The antibody fragment studied here covers a patch of strands and loops on its target, integrase. One side of the patch is hydrophobic. Beside it runs a loop of valine, histidine and glycines, flanked by an arginine and a glutamate.

Target sequence: MQPLPEVGDLVRDTATGRVGFYVRSVSGRFLIRAVHGGAEWEAEPVDVQPATPLHELRARTAEINARSRRGLGG

Starting antibody variable domains: VH: QVQLVQSGAEVKKPGSSVKVSCKASGYTFAYYQIHWVRQAPGQGLEWMGEILAILDLTHYNQRFKGRVTITADESTSTAYMELSSLRSEDTAVYYCARPLQPANLYFAIWGQGTLVTVSS VL: DIVMTQTPLSLSVTPGQPASISCRSSQSLLHLSQSQDLHWYLQKPGQSPQLLIYEASNRASGVPDRFSGSGSGTDFTLKISRVEAEDVGVYYCMQHFEYPATFGQGTKLEIK

Co-folded model of the target and the binder:
């Protein structure tokens, strides 16, 4: 059994490339909340990874979440 | 102990700008959103926007039409809200607030508020 | 924007008596997670707002059990089973289901 993330952990859904906050586990899937607004989606636990180093995370999130935001000087 | 401590009261002229600070302590600043909420005298609460410093992500209430800029300085654990082109109706107490956990959509911890008075 | 409508806007209560405040949203606040994105704050005179109830029905830390929240979808209620003098202030409901976060107009509670 894979250890569960904790509520509020910043995670990456590798199936979609999206980054969000872990909310809880429901019926064997992880429920993740967008970092931008309250939208939620389900992900397979196998696809969910902890946040990577800060710079990589900022760049990835800016690309995927499509909201107005700045990566570092990038 | 988690705290948000804001800068002192300000008196401003119409057409100028104000920058209110919110210094965080007792937690890892970058991982939690900082929200800004204002309250005009005798009025209700109005959400202005937010920043999540670890992702350098901001979102603003469209009512302010680009007059608000929210920034963060991780090295000092301080968030800033700058409101430009001030009008008399911008006279208000400005609060910063954060959730209990990053996934939460409610504001568990509030700063003490900063009164900004805009008058000729 | 989601409109939050509170009733009543003002409430005068004899100490020890119950009080009830209604909040209605212009659309459902139910998340996929089954949480209700409806939160209650109390602003005591001269103070910052303080969280009372989160996600419709959960009391925040340190909030007395005489406060309770209920409701779902678009209709929510805050109840105080026995009002005390320290409960004086303005009560706000809030949603952050979508941007911008919005508050109800506030309900001023006074002691009669």
């Amino acid at each position: 059994m894979q250890p569960l993330p904790e509520v509020g952990d910043l995670v990456r859904d590798t199936a979609t490339g999206r980054v969000g906050f872990y909310v809880r586990s429901v019926s064997g899937r992880f429920l993740i909340r967008a970092v931008h607004g309250g939208a939620e989606w389900e992900a397979e636990p196998v696809d969910v990874q902890p946040a990577t180093p800060l710079h990589e995370l900022r760049a990835r999130t800016a690309e995927i979440n499509a909201r107005s935001r700045r990566g570092l000087g990038g | 102990q988690v705290q948000l401590v804001q800068s002192g009261a300000e008196v401003k002229k119409p057409g100028s700008s104000v920058k209110v600070s919110c210094k965080a302590s007792g937690y890892t600043f970058a991982y939690y959103q900082i929200h800004w909420v204002r309250q005009a005298p005798g009025q209700g609460l109005e959400w202005m926007g937010e920043i999540l410093a670890i992702l350098d992500l901001t979102h603003y209430n469209q009512r302010f039409k680009g007059r608000v800029t929210i920034t963060a300085d991780e090295s000092t654990s301080t968030a800033y809200m700058e409101l430009s082109s001030l009008r008399s109706e911008d006279t208000a107490v400005y609060y910063c607030a954060r959730p209990l956990q990053p996934a939460n959509l409610y504001f568990a911890i509030w700063g003490q508020g900063t009164l900004v008075t805009v008058s000729s | 924007d989601i409109v939050m409508t509170q009733t009543p806007l003002s409430l005068s209560v004899t100490p020890g008596q119950p009080a009830s405040i209604s909040c209605r949203s212009s659309q459902s606040l139910l998340h996929l997670s089954q949480s209700q994105d409806l939160h209650w704050y109390l602003q005591k005179p001269g103070q910052s707002p303080q969280l009372l109830i989160y996600e419709a029905s959960n009391r925040a830390s340190g909030v007395p059990d005489r406060f309770s929240g209920s409701g779902s979808g678009t209709d929510f209620t805050l109840k105080i089973s026995r009002v005390e003098a320290e409960d004086v202030g303005v009560y706000y409901c809030m949603q952050h289901f979508e941007y911008p976060a919005t508050f109800g107009q506030g309900t001023k509670l006074e002691i009669k």

All structures and binding effects described here are model predictions, and experiments might show something different. Residues are numbered sequentially along each chain, not by an antibody convention. Each trial modifies the current lead, the best design so far, and is compared with it.

## Trial 1: Leu105 and Phe97

Tyrosine goes in place of heavy-chain Leu105, which rests against target Arg33 and Gly38, and asparagine in place of light-chain Phe97, which grazes target Gly38. The variant comes out behind in the prediction and is dropped. Its pose is too uncertain to show which substitution is responsible.

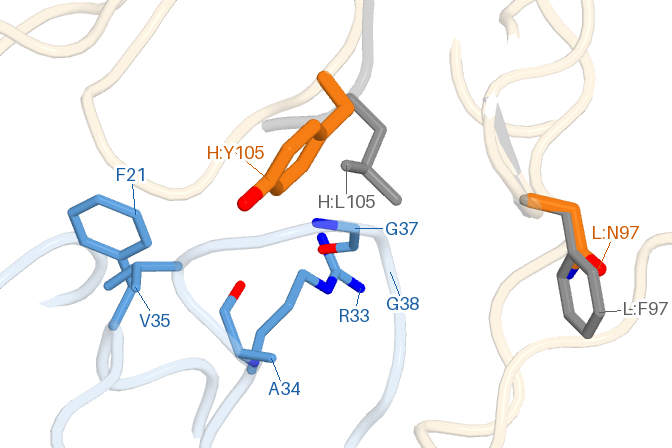
Tyrosine in place of heavy-chain Leu105 and asparagine in place of light-chain Phe97, overlaid on the earlier pose near target Arg33 and Gly38, with old side chains gray, new ones orange and target residues blue. These views use one predicted model apiece and draw its polar contacts as dashes; the discussion ignores those that don't recur across predictions.

## Trial 2: Leu55 and Ser35

This trial puts tyrosine in place of heavy-chain Leu55, which contacts target Leu10 and Val35, and aspartate in place of light-chain Ser35, which brushes target Arg33. The pair underperforms in silico, so the starting design stays. No reliable pose emerges to explain the loss.

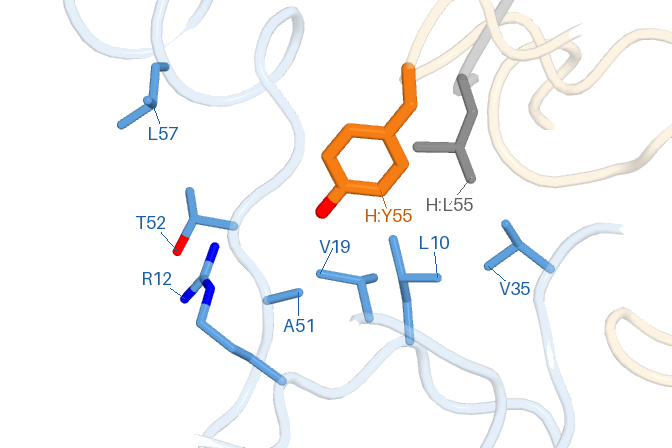
Tyrosine in place of heavy-chain Leu55, near target Leu10, Arg12 and Val35.

## Trial 3: Asp56

Glutamate is tried in place of heavy-chain Asp56, which has no lasting contact with the target. The prediction is essentially unchanged, and aspartate stays. The longer side chain keeps the charge and likewise finds no partner, although heavy-chain Ala103 loses its packing against target Phe21.

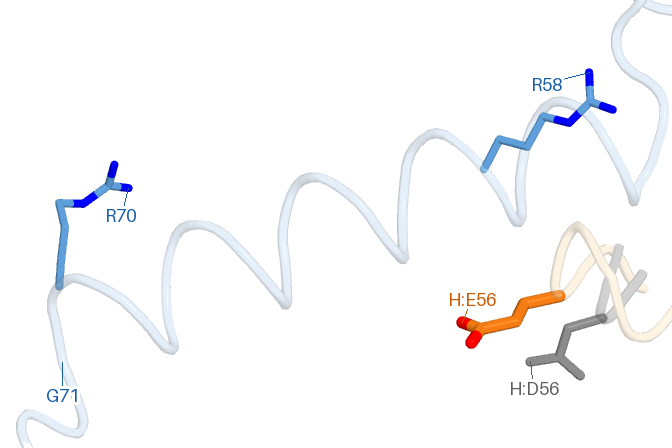
Glutamate in place of heavy-chain Asp56, with target Arg58, Arg70 and Gly71.

## Trial 4: Ala103 and Tyr99

Valine goes in place of heavy-chain Ala103, which touches target Phe21 and forms a backbone hydrogen bond to target Arg33. Serine goes in place of light-chain Tyr99, which lies against target His36 and Gly37 and hydrogen-bonds to the latter's backbone. This design comes out ahead in the prediction and becomes the current lead.

Valine keeps alanine's contacts and adds target Gly8, while serine only skims target Gly37. Heavy-chain Glu50 now meets target His36, and light-chain Phe97 gains a backbone hydrogen bond with target Gly38, though heavy-chain Leu52 and Leu55 lose some packing. Valine may fill space better, or serine may let the target loop settle; the pairing prevents crediting either.

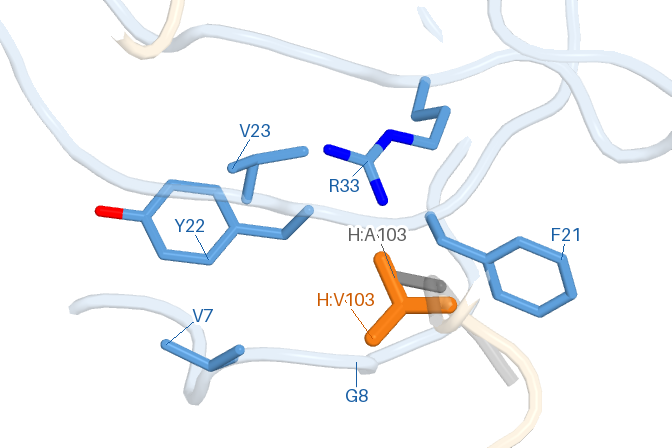
Valine in place of heavy-chain Ala103, near target Gly8, Phe21 and Arg33.

## Trial 5: Leu55 and Leu105

The heavy chain receives arginine in place of Leu55, now only lightly touching target Val19 and Val35, and phenylalanine in place of Leu105, which sits against target Arg33 and Gly38. The variant falls far behind in the prediction and is discarded.

Arginine reaches target Leu10 but brings its positive charge close to target Arg12. Phenylalanine keeps target Arg33 and trades Gly38 for Val35 and Gly37. Charge repulsion and extra bulk against the loop are both plausible costs.

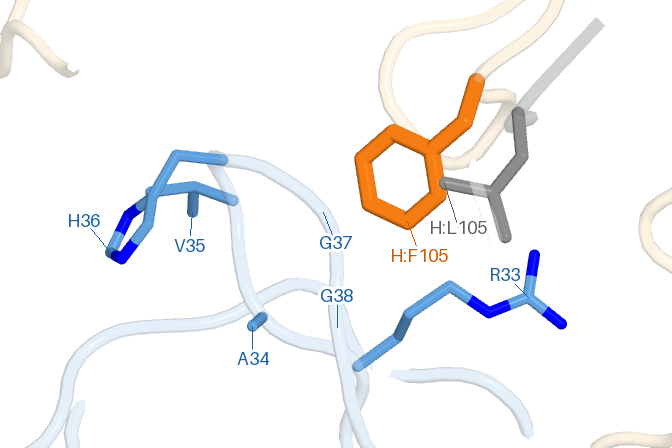
Phenylalanine in place of heavy-chain Leu105, beside target Arg33 through Gly38.

## Trial 6: Leu52 and Ser33

Isoleucine goes in place of heavy-chain Leu52, which contacts target Val35, and asparagine in place of light-chain Ser33. That serine hydrogen-bonds to target Arg24 and Glu40 through its backbone, and to Glu40 through its hydroxyl. The combination underperforms badly in silico and is set aside. Without a dependable pose, the cause remains open.

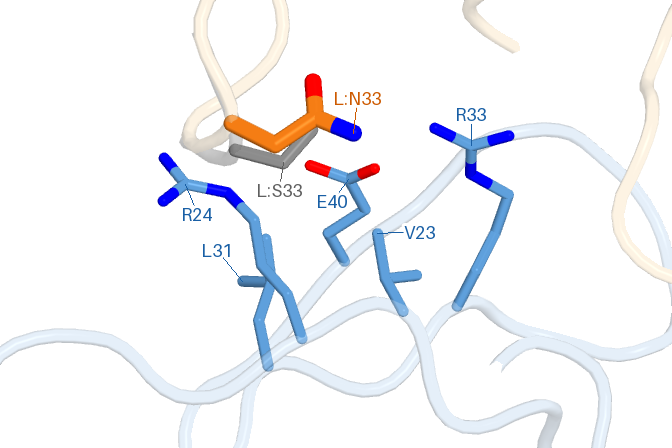
Asparagine in place of light-chain Ser33, near target Arg24 and Glu40.

## Trial 7: Val103 and Ser33

Here tyrosine stands in place of heavy-chain Val103, which nestles against target Gly8 and Phe21, and phenylalanine in place of light-chain Ser33, the partner of target Arg24 and Glu40. The prediction puts this variant far behind the current lead.

Tyrosine keeps valine's contacts and adds target Val7. Phenylalanine reaches target Val26, Leu31 and Glu42 but gives up hydrogen bonding to Glu40. Added packing may not repay that polar loss, though either ring could be at fault.

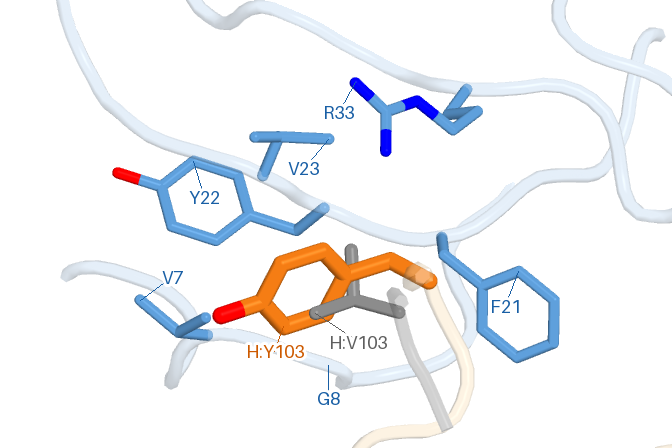
Tyrosine in place of heavy-chain Val103, near target Val7, Gly8 and Phe21.

## Trial 8: Leu32 and Phe97

The light chain takes glutamate in place of Leu32, which contacts target Leu31 and Glu40, and aspartate in place of Phe97, whose backbone bonds to that of target Gly38. In silico, the pair underperforms by a wide margin and is rejected. No trustworthy pose is available, but adding negative charge near target Glu40 could be unfavorable.

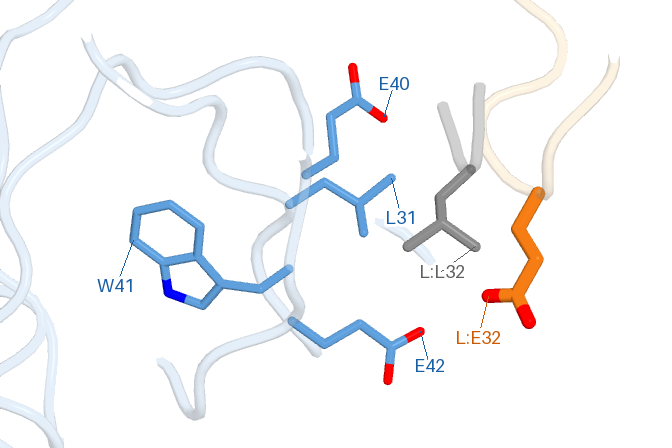
Glutamate in place of light-chain Leu32, overlaid on the earlier pose near target Leu31, Glu40 and Glu42.

## Trial 9: Leu57 and Thr58

Serine goes in place of both heavy-chain Leu57, which leans on target Val35, and heavy-chain Thr58, which has no stable target contact. The variant outperforms the current lead in silico, and both substitutions are carried forward.

Ser57 lies against target His36 and hydrogen-bonds to it through backbone and side chain, while Ser58 merely brushes it. Heavy-chain Leu55 also regains its packing on target Val35. A small hydroxyl suits histidine's polar ring and may explain the gain, although neither serine is tested alone.

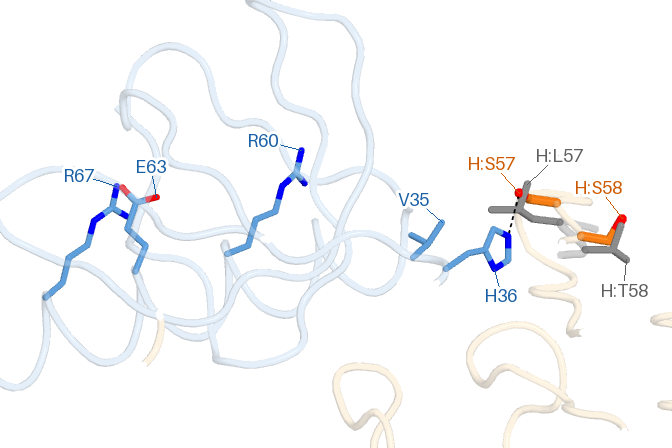
Serines in place of heavy-chain Leu57 and Thr58, near target Val35 and His36.

## Trial 10: Ile54 and Phe97

Methionine is tried in place of heavy-chain Ile54, which grazes target Leu10 and Thr52, with tyrosine in place of light-chain Phe97, the backbone partner of target Gly38. The result is level in the prediction, and neither is kept. Methionine packs against target Leu10 without evident benefit. Tyrosine preserves the backbone bond, as might be expected of so similar a ring.

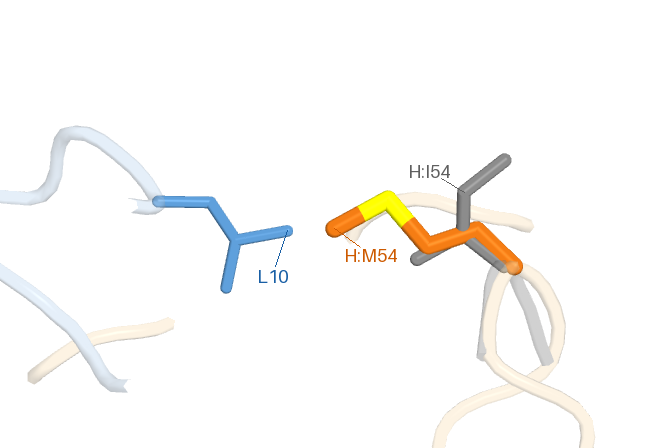
Methionine in place of heavy-chain Ile54 beside target Leu10, with the earlier binder overlaid on the new pose.

## Trial 11: Tyr31 and Leu105

The heavy chain gets asparagine in place of Tyr31, which touches target Leu54, and proline in place of Leu105, which covers target Arg33 and Gly38. The prediction hardly moves, so the current lead stands.

Asparagine makes no lasting contact, proline only skims leucine's partners, and light-chain Phe97 loses its backbone bond to target Gly38. The contacts do not explain why these losses cost so little.

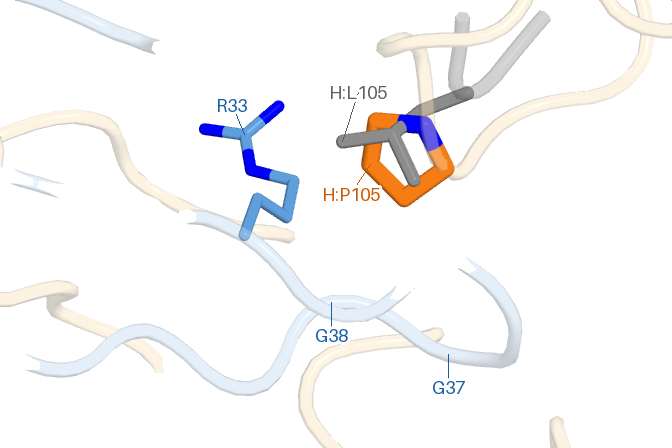
Proline in place of heavy-chain Leu105, near target Arg33, Gly37 and Gly38.

## Trial 12: Ser33

The sole substitution is tyrosine in place of light-chain Ser33, which hydrogen-bonds to target Arg24 and Glu40. It comes out behind in the prediction and is not retained.

Like phenylalanine earlier, the ring reaches target Val26, Leu31 and Glu42, here also hydrogen-bonding to Glu42. Bonding to target Glu40 again disappears, and heavy-chain Val103 slips off target Gly8. This suggests that the hold on Glu40 matters more than the surface a large ring adds.

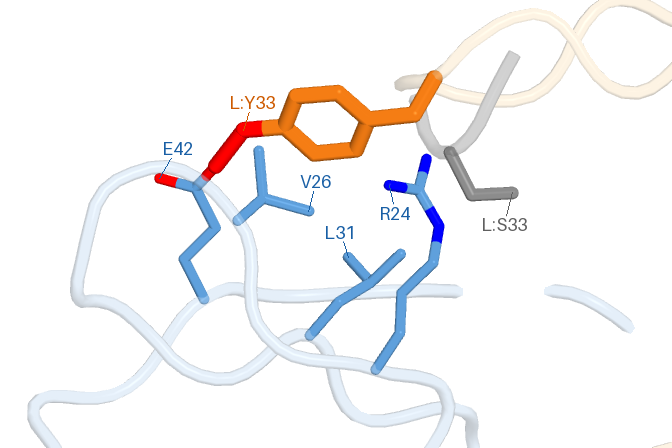
Tyrosine in place of light-chain Ser33 near target Val26, Leu31 and Glu42, with the earlier binder overlaid on the new pose.

## Trial 13: Ser57 and His31

Alanine goes in place of heavy-chain Ser57, a partner of target His36. Threonine goes in place of light-chain His31, which contacts target Glu40 and hydrogen-bonds to the backbone of target Gly38. Together they underperform in silico and are dropped.

Alanine has no steady contact, threonine scarcely reaches target Glu40, and heavy-chain Glu50 loses a hydrogen bond to target His36. Lost polar contacts along the loop probably account for the decline, with each substitution's share unknown.

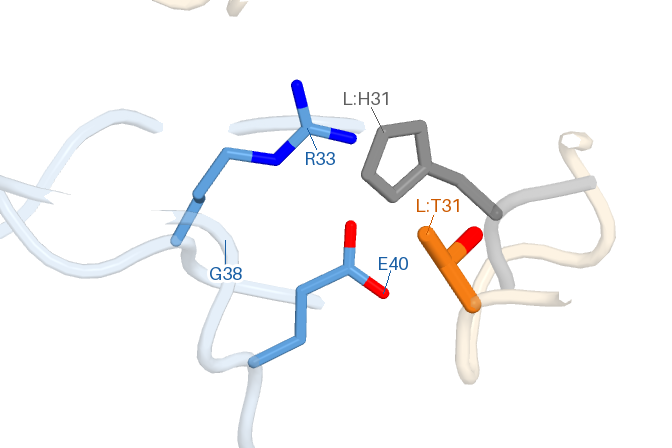
Threonine in place of light-chain His31, near target Arg33, Gly38 and Glu40.

## Trial 14: Gln33

Asparagine is tested in place of heavy-chain Gln33, which hydrogen-bonds to the backbone of target Val35. Coming out ahead in the prediction, this variant becomes the current lead. Asparagine keeps that bond and also bonds to target His36. The same amide on a shorter side chain appears better placed for this loop.

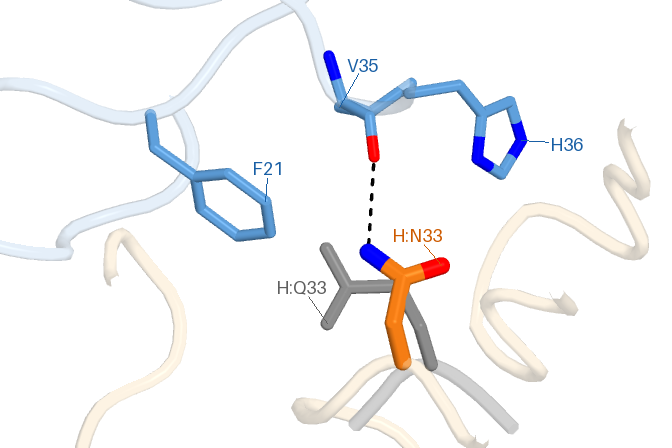
Asparagine in place of heavy-chain Gln33, near target Phe21, Val35 and His36.

## Trial 15: His96

Threonine goes in place of light-chain His96, whose backbone hydrogen-bonds to that of target Gly38. The design underperforms in silico, so histidine stays. Threonine only grazes the glycine, and neighboring light-chain Phe97 loses its backbone bond too. A side chain that branches close to the backbone may shift this stretch of the antibody loop.

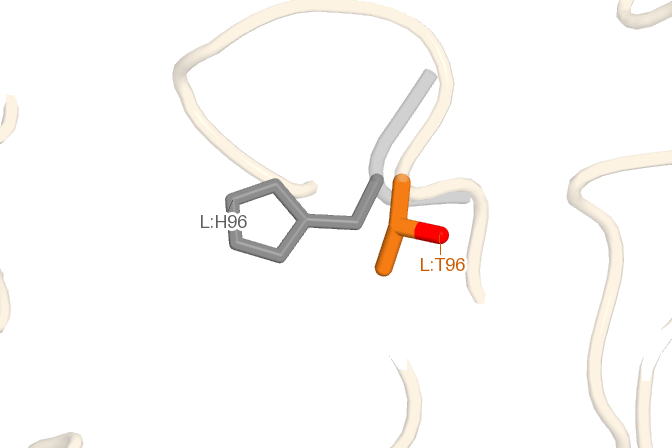
Threonine in place of light-chain His96, with the earlier binder overlaid on the new pose and no target residue near enough to draw.

## Trial 16: Asn33 and Leu105

The heavy chain takes aspartate in place of Asn33, which bonds to target Val35 and His36, and tyrosine in place of Leu105, which rests on target Arg33 and Gly38. This pair lands far behind in the prediction and is discarded.

Aspartate loses asparagine's hydrogen bonds, perhaps because it lacks the amide's donor group. Tyrosine bonds to the backbone of target Ala34 but leaves Gly38, and light-chain His31 and His96 lose their bonds to that glycine. Either substitution could be disturbing the fit.

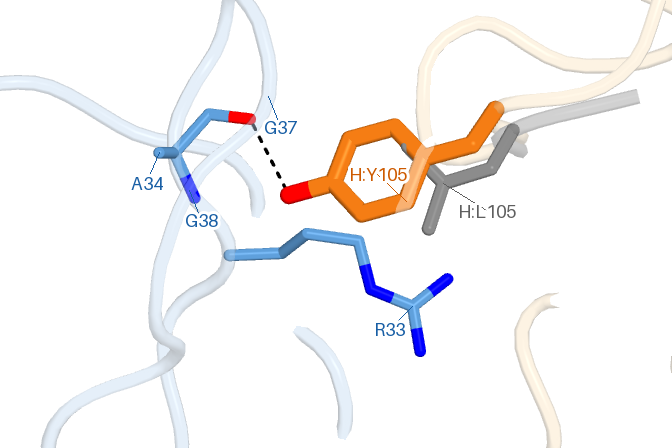
Tyrosine in place of heavy-chain Leu105, near target Arg33, Ala34, Gly37 and Gly38.

## Trial 17: Ser33

Aspartate is tried in place of light-chain Ser33, the partner of target Arg24 and Glu40. It roughly ties with the current lead in silico, and serine stays.

Unlike the aromatic replacements, aspartate preserves backbone bonding to both residues. It also touches target Val23 and forms a salt bridge with target Arg33. Repulsion from target Glu40, and lost packing between heavy-chain Val103 and target Gly8, may cancel those gains.

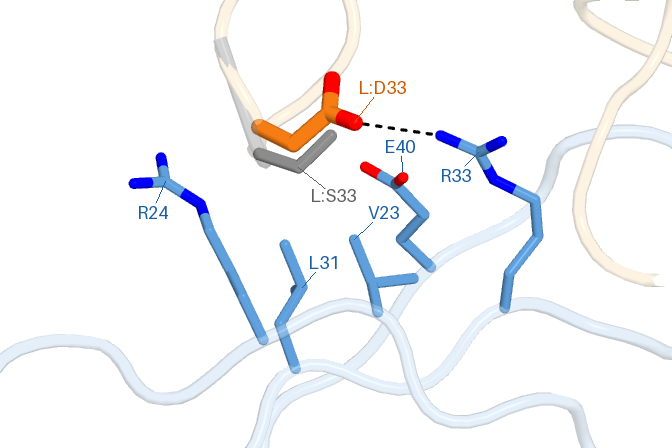
Aspartate in place of light-chain Ser33, near target Arg24, Arg33 and Glu40.

## Trial 18: Gln34

Glycine goes in place of light-chain Gln34, which lightly touches target Arg24. The prediction shows no real difference, and glutamine is retained. Glycine has no stable contact, suggesting that this side chain contributes little.

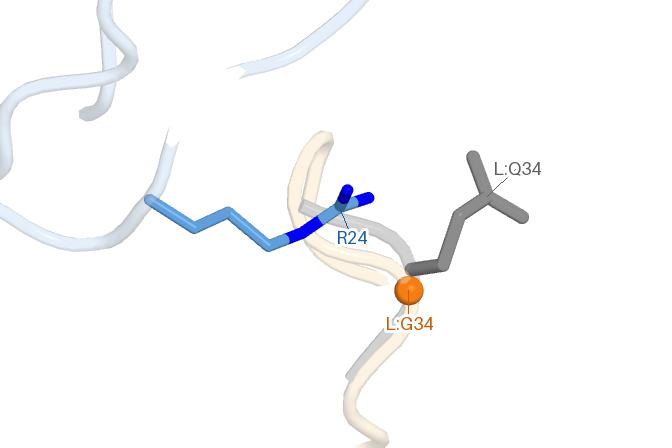
Glycine in place of light-chain Gln34, near target Arg24.

## What the predictions favor

The best design overall is the one from trial 14: VH: QVQLVQSGAEVKKPGSSVKVSCKASGYTFAYYNIHWVRQAPGQGLEWMGEILAILDSSHYNQRFKGRVTITADESTSTAYMELSSLRSEDTAVYYCARPLQPVNLYFAIWGQGTLVTVSS VL: DIVMTQTPLSLSVTPGQPASISCRSSQSLLHLSQSQDLHWYLQKPGQSPQLLIYEASNRASGVPDRFSGSGSGTDFTLKISRVEAEDVGVYYCMQHFESPATFGQGTKLEIK

It carries heavy-chain Asn33, Ser57, Ser58 and Val103, with light-chain Ser99. It comes out far ahead of the starting design in the prediction, and its interface is modelled with confidence.

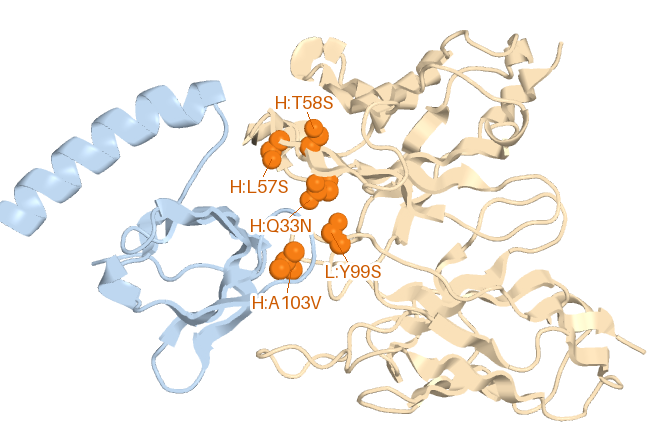
The final complex, with the target pale blue, the binder pale orange and side chains that differ from the start as orange spheres.

The predictions favor compact polar partners for the target loop from Val35 to Gly38. Heavy-chain Asn33 and Ser57, together with Glu50, hydrogen-bond to target His36. Light-chain His31 and the backbones of light-chain His96 and Phe97 hold target Gly38, with histidine preferred over threonine at position 96.

The target's hydrophobic surface around Leu10, Phe21 and Val35 is met by modest nonpolar side chains: heavy-chain Leu52, Leu55, Pro102 and Val103. Near target Arg24 and Glu40, the favored arrangement is light-chain Leu32 followed by serine or aspartate, either of which preserves backbone hydrogen bonding.

The predictions argue against an aromatic ring at light-chain 33. Less certainly, because the evidence comes from paired substitutions, they disfavor large rings at heavy-chain 55, 103 and 105, small polar residues at light-chain 97, aspartate at heavy-chain 33, and uncompensated like charges near target Arg12 or Glu40. Extra contact seems useful mainly when the hydrogen-bond network around the target loop survives.